Target, a lactococcin 972 family bacteriocin from Lactobacillus (possibly one domain of it): MAATVYAQGGTWDYGVGNTYVWSYYSHNGRTHSASVKGNYSTSSGWTRPGVTARDSATKAWMGNQSSYNVK

Starting antibody Fv, heavy chain (HC) and light chain (LC): VH: EVQLVQSGAEVKKPGSSVKVSCKASGYTFTGYDMNWVRQAPGQGLEWMGEITPKNGDEFYAQKFQGRVTITADKSTSTAYMELSSLRSEDTAVYYCARDLEPRTAGFNFAYWGQGTTVTVSS VL: DIQMTQSPSSLSASVGDRVTITCRISENSGNRFAWYQQKPGKAPKLLIYAGGFLNDGVPSRFSGSGSGTDFTLTISSLQPEDFATYYCQHANSDSPTFGQGTKLEIK

Folding the sequences together gives this model.
Amino acid sequence: MAATVYAQGGTWDYGVGNTYVWSYYSHNGRTHSASVKGNYSTSSGWTRPGVTARDSATKAWMGNQSSYNVK
Amino acid sequence: EVQLVQSGAEVKKPGSSVKVSCKASGYTFTGYDMNWVRQAPGQGLEWMGEITPKNGDEFYAQKFQGRVTITADKSTSTAYMELSSLRSEDTAVYYCARDLEPRTAGFNFAYWGQGTTVTVSS
Amino acid sequence: DIQMTQSPSSLSASVGDRVTITCRISENSGNRFAWYQQKPGKAPKLLIYAGGFLNDGVPSRFSGSGSGTDFTLTISSLQPEDFATYYCQHANSDSPTFGQGTKLEIK
């Protein structure tokens, strides 16, 4: 499962592949972040405008989640 | 068959720049990130940065920020790494390496170029 | 920054031995560990990824285990072709870091 969508003024690319759950989010004007929950939870941390925030984790059996945030 | 073929060895003077090419074949070039890793003589592996050829996103190791530029030419399926302000400690074999899976930032380097030796000497 | 310690830095072993190489990181960042084998003059070869998956074409005597801060590569029955340097790698989403390597010599 994978998608690329426009969200809150940025581009969000997320999904679950063979090995990983991922979240990539970019925004040209605002500080932003990307986060996932798979076998563990992790985050890119706050990322400056113009740089893609990227995050991934090894996927869980079920309940994988991808998210982004914008300041 | 996935192949990564790199440009030939280079001998450079301190203060100059080097640009190494990596021509990819056997897969959809824009589907996978391309990475650059170097290895100084007798030393371990050191990641330099990567590019996502589909959209041109670049990510660099902090050590090389400001000196390295990684680019990709989709029309020739070729990635490039340029390192500027060369010093003797930049003497190394430079590898391009492709990720195992698309769009995952997995850093599981399943395919490697043959390496390009760059020697920096006065 | 994440500190990585790979141990031992070198070892000698005989054909048929079980060999274990460990990698320790300063922070728990999940199962994003990989192991590479490198022979002199050659590019590295991916053996194990994501903490335990065996890459295609890698012999089953290689296995990876561990999680959190400690990861282990095991060769269950050492073969002559396993003479090489082994590198662990840990990666977060921004960058990978390689261990300093373990040189494995066959007695």

The site spans target strand residues, including D13, Y20, W22, Y24 and R54 to T58, and loop residues such as T19, Y40 and T52. Numbering is sequential along each chain, and binder residues are marked HC or LC. Every structure and binding outcome here is a computational prediction, not a measurement. Each mutant is built on and compared with the reference, the best design so far.

## HC D33Y/E101Y

HC D33Y/E101Y is expected to lower affinity for the target. In the reference, HC D33 in CDR-H1 grazes target R54, while HC E101 in CDR-H3 hydrogen-bonds to and rests against target T19. Two carboxylates become bulky rings, and the mutant cannot be placed reliably, so either mutation could be responsible.

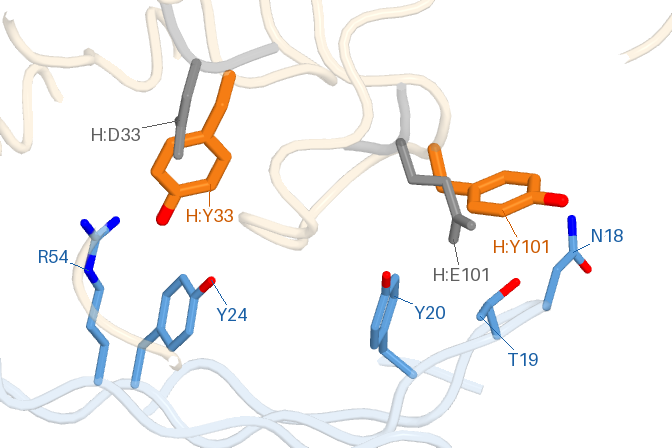
HC D33Y/E101Y near target T19, Y20 and R54, with old side chains gray, new ones orange and target residues blue. Dashes in these pictures mark polar contacts in a single prediction; a bond that most other predictions lack is treated as absent in the text.

## HC R103W, LC G30F

This variant behaves in the prediction as a compromised binder. HC R103 in CDR-H3 forms a salt bridge with target D13, and LC G30 in CDR-L1 just reaches target Y40. Tryptophan cannot replace the positive charge, a plausible cost, but the mutant's pose is uncertain and the two effects cannot be separated.

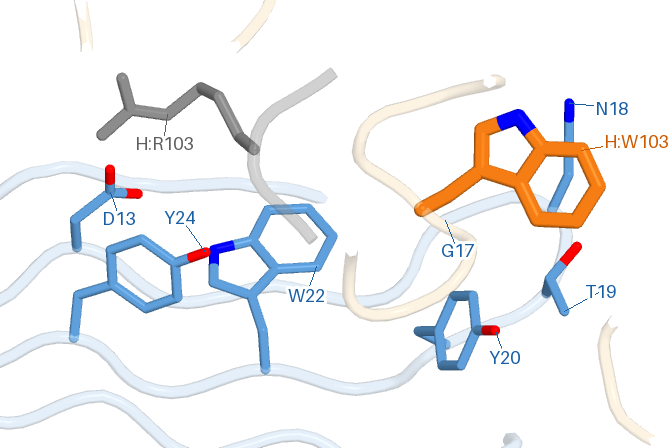
HC R103W, overlaid on the reference pose, near target D13, W22 and Y24.

## HC E101F

HC E101F is predicted to leave the binder less able to bind. No dependable pose emerges, but phenylalanine cannot keep the glutamate's hydrogen bond to target T19. Losing that polar partner may also account for the earlier tyrosine mutant.

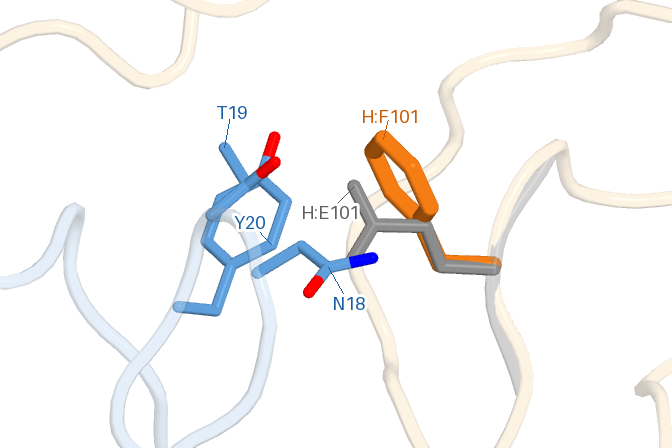
HC E101F, overlaid on the reference pose, near target N18, T19 and Y20.

## HC E50D/T52L

For HC E50D/T52L, the computed verdict is strongly favorable, and this mutant becomes the reference. Both positions lie in CDR-H2. The shorter HC D50 keeps the salt bridge to target R54, and HC 52 has no steady target contact as either threonine or leucine. Elsewhere, HC D57 gains packing against target T52, and LC Y49 against target T19. The binder may sit more snugly, but these contacts do not explain so large a gain or show which mutation supplies it.

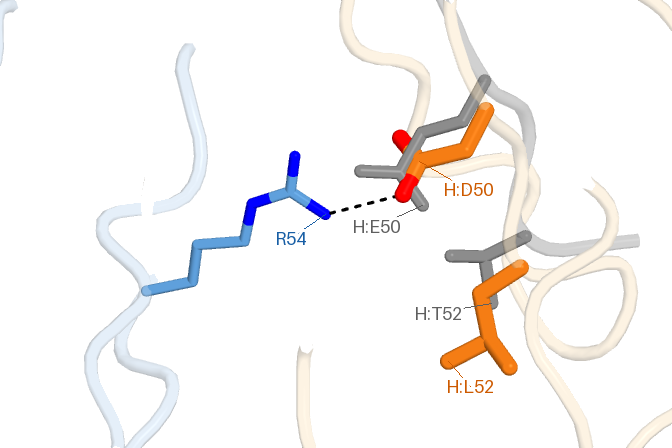
HC E50D/T52L with target R54.

## HC D57K

Carrying HC D57K, the binder is predicted to bind about like the reference, which is retained. The CDR-H2 aspartate hydrogen-bonds to and lies against target T52, whereas lysine only brushes target S26 and T52. LC R32 also loses its bond to the target S56 backbone, and LC Y49 its packing on target T19. These contacts appear dispensable.

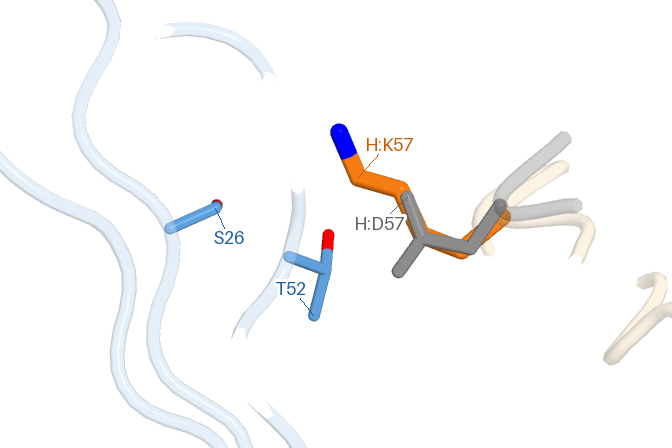
HC D57K near target S26 and T52.

## HC R103A

HC R103A is expected to lower affinity sharply. Arginine both pairs with target D13 and lies against target W22. Alanine still touches W22 but loses the salt bridge, so this single mutation points to the charged end of the side chain as the valuable part.

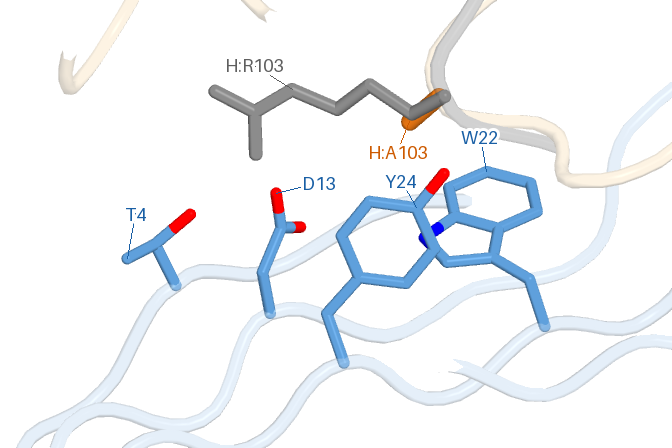
HC R103A near target D13, W22 and Y24.

## HC N108W, LC S93A

This variant is modelled as a severely compromised binder. HC N108 in CDR-H3 hydrogen-bonds to target Y20. LC S93 in CDR-L3 bonds with target R54, D55 and S56, partly through backbone atoms. Alanine removes a hydroxyl and tryptophan may crowd the interface, but without a trustworthy pose neither can be singled out.

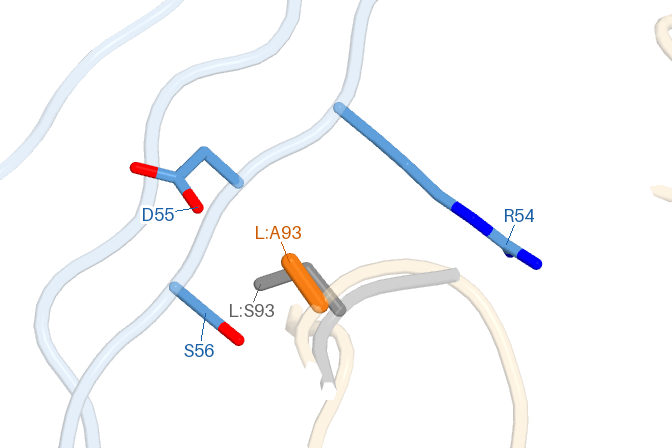
LC S93A, overlaid on the reference pose, near target R54, D55 and S56.

## HC R103K, LC G30V

This pair is predicted to leave the binder far less able to bind, and its placement is unresolved. Lysine keeps the charge that faces target D13 but lacks arginine's reach and flat guanidinium group, so charge alone may be insufficient. The branched valine replacing LC G30, beside target Y40, could also be at fault.

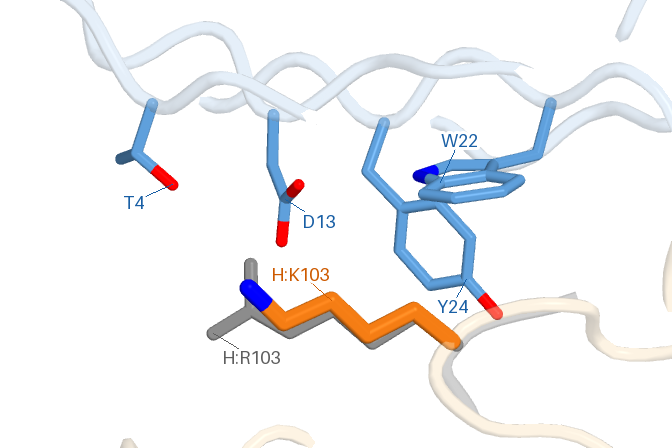
HC R103K, overlaid on the reference pose, near target D13, W22 and Y24.

## LC G30Y/N31D

For LC G30Y/N31D, the predicted verdict is favorable, and both CDR-L1 mutations are carried forward. The old residues only skim target Y40 and T58. Now LC Y30 lies against target Y40 and T42, while LC D31 hydrogen-bonds to and presses against target Y40 and T58. HC T104 gains a backbone bond to target Y24, and LC S93 loses its bond to the target S56 backbone. Covering this underused patch probably explains the gain. The fit of tyrosine also shifts suspicion in the earlier LC G30F mutant toward HC R103W.

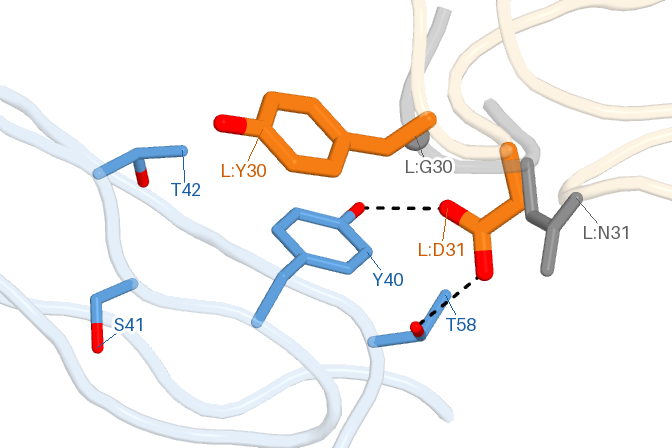
LC G30Y/N31D with target Y40, T42 and T58.

## HC D50K/N108S

Carrying HC D50K/N108S, the binder is predicted to bind much worse than the reference. HC S108 preserves the hydrogen bond to target Y20, but HC K50 replaces the salt bridge to target R54 with a positive charge close beside it. LC D94 also loses its backbone bond to R54. Repulsion is the likeliest cause, although the lysine is not tested alone.

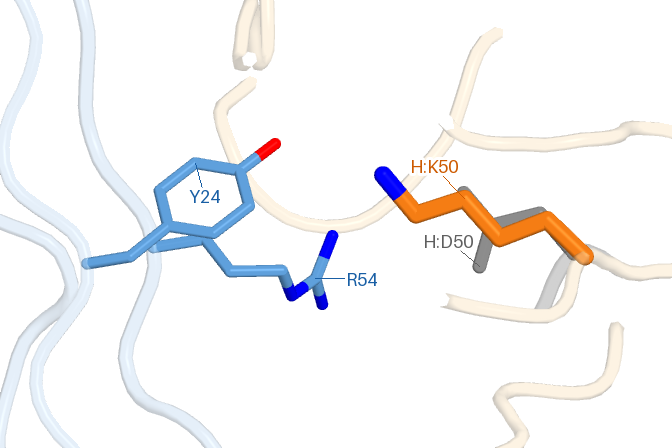
HC D50K near target Y24 and R54.

## HC L52I, LC A50D

These mutations are expected to lower affinity. HC L52 by now rests against target Y24 and T52, as does isoleucine. In CDR-L2, the barely engaged LC A50 becomes an aspartate that hydrogen-bonds to target Y20 and touches T58. Despite other small gains, LC D31 loses its hold on target Y40, and LC F53 on target T19. The new carboxylate may disturb nearby LC D31, though an effect of the isoleucine cannot be excluded.

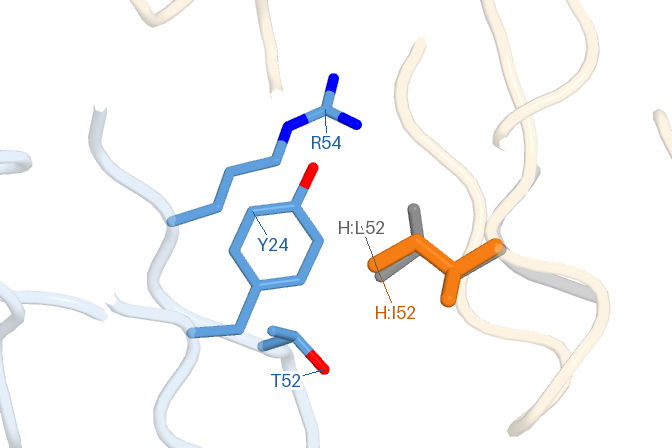
HC L52I near target Y24, T52 and R54.

## HC T104P

Variant HC T104P behaves in the prediction as an improved binder and becomes the reference. This CDR-H3 threonine touches target Y20 and makes a backbone hydrogen bond to target Y24. Proline gives up that bond but nestles against target Y20, W22, Y24 and S56. LC S93 regains its bond to the S56 backbone, while LC F53 loses packing on target T19. Proline's ring stacks well on aromatic faces and may also stiffen the loop.

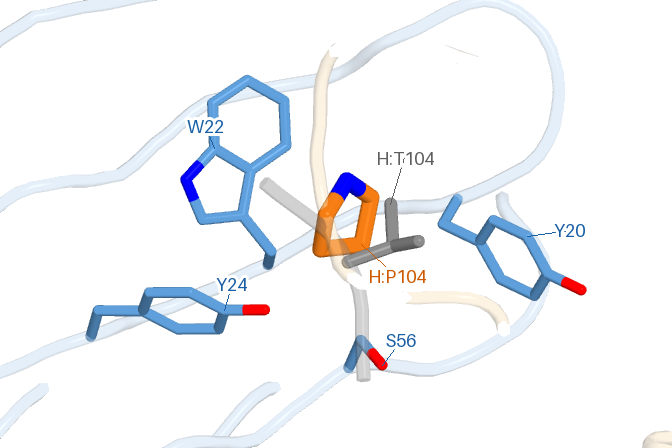
HC T104P with target Y20, W22, Y24 and S56.

## HC F107W, LC Y49I

This mutant is predicted to be far less able to bind. In CDR-H3, tryptophan turns a glancing contact with target R54 into closer packing, while framework position LC 49 touches target T19 only lightly before and after. The contacts do not explain the loss. Either mutation might disturb the packing that supports the binder's loops.

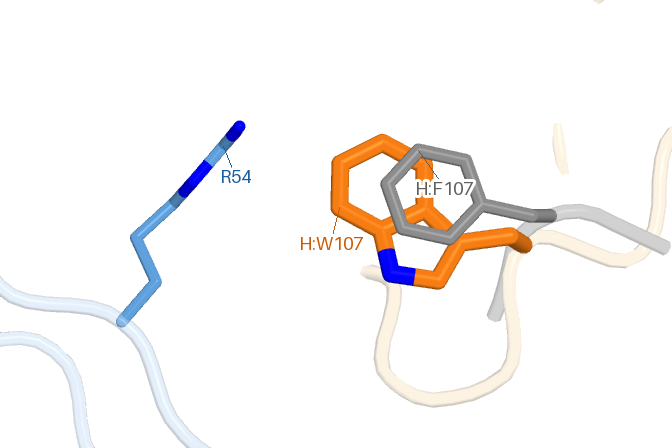
HC F107W near target R54.

## HC E101G

For HC E101G, the computed verdict is strongly unfavorable. The glutamate hydrogen-bonds to both the side chain and backbone of target T19 and lies against it, whereas glycine makes no lasting contact and may loosen CDR-H3. Since both rings and glycine fare worse here, the polar grip on T19 seems to matter.

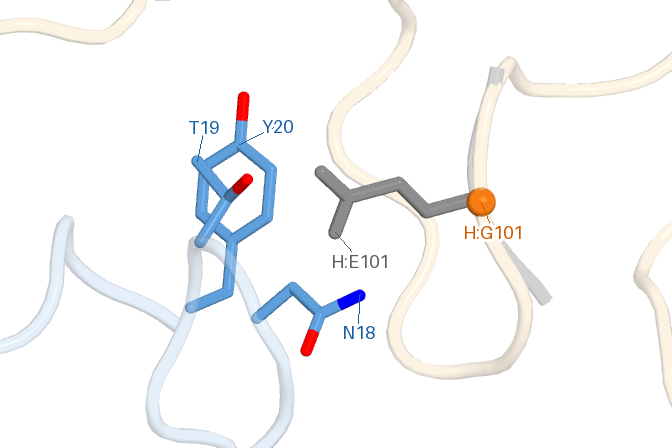
HC E101G near target N18, T19 and Y20.

## LC D31G

Carrying LC D31G, the binder is predicted to bind about like the reference, so aspartate stays. Glycine loses the hydrogen bonds and packing with target Y40 and T58. HC E101 also loosens its contact with target T19, while LC R32 gains packing on target Y20. This tolerance suggests that LC Y30 supplies much of the earlier CDR-L1 gain.

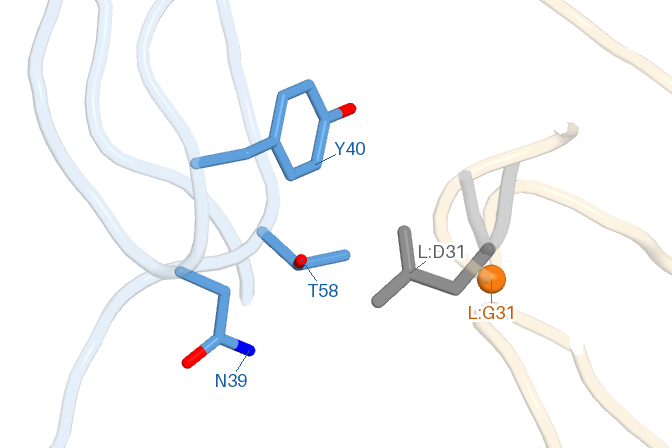
LC D31G near target N39, Y40 and T58.

## What the target wants

The best design carries HC E50D/T52L/T104P and LC G30Y/N31D. Its interface is modelled with confidence, and it is predicted to bind far better than the start.

Final sequence: VH: EVQLVQSGAEVKKPGSSVKVSCKASGYTFTGYDMNWVRQAPGQGLEWMGDILPKNGDEFYAQKFQGRVTITADKSTSTAYMELSSLRSEDTAVYYCARDLEPRPAGFNFAYWGQGTTVTVSS VL: DIQMTQSPSSLSASVGDRVTITCRISENSYDRFAWYQQKPGKAPKLLIYAGGFLNDGVPSRFSGSGSGTDFTLTISSLQPEDFATYYCQHANSDSPTFGQGTKLEIK

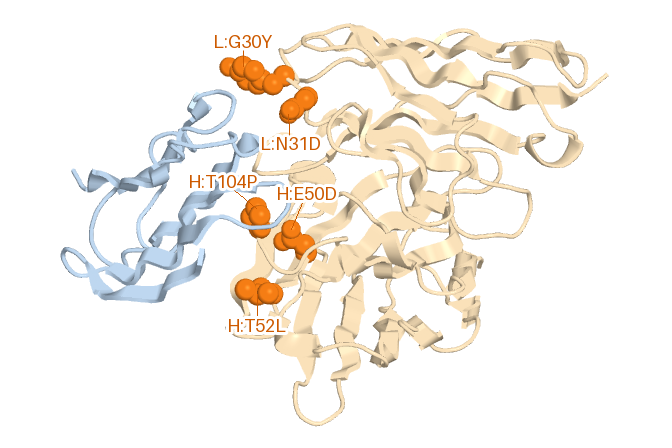
The final complex, with the target pale blue, the binder pale orange and side chains that differ from the start as orange spheres.

The predictions favor three polar anchors: arginine at HC 103 for target D13, glutamate at HC 101 for target T19, and an acid at HC 50 for target R54, best as aspartate accompanied by HC L52. They also favor rings against the target's aromatic residues, with proline at HC 104 on Y20, W22 and Y24, and tyrosine at LC 30 on Y40. Small polar residues at HC 108 and LC 93 are worth keeping for target Y20 and D55, though that evidence comes from paired mutations. HC 57 and LC 31 appear more forgiving.

The predictions argue against removing the charge at HC 101 or HC 103, or placing a positive charge beside target R54. They also disfavor HC F107W with LC Y49I, and HC L52I with LC A50D, both of which add local contacts yet lower expected affinity.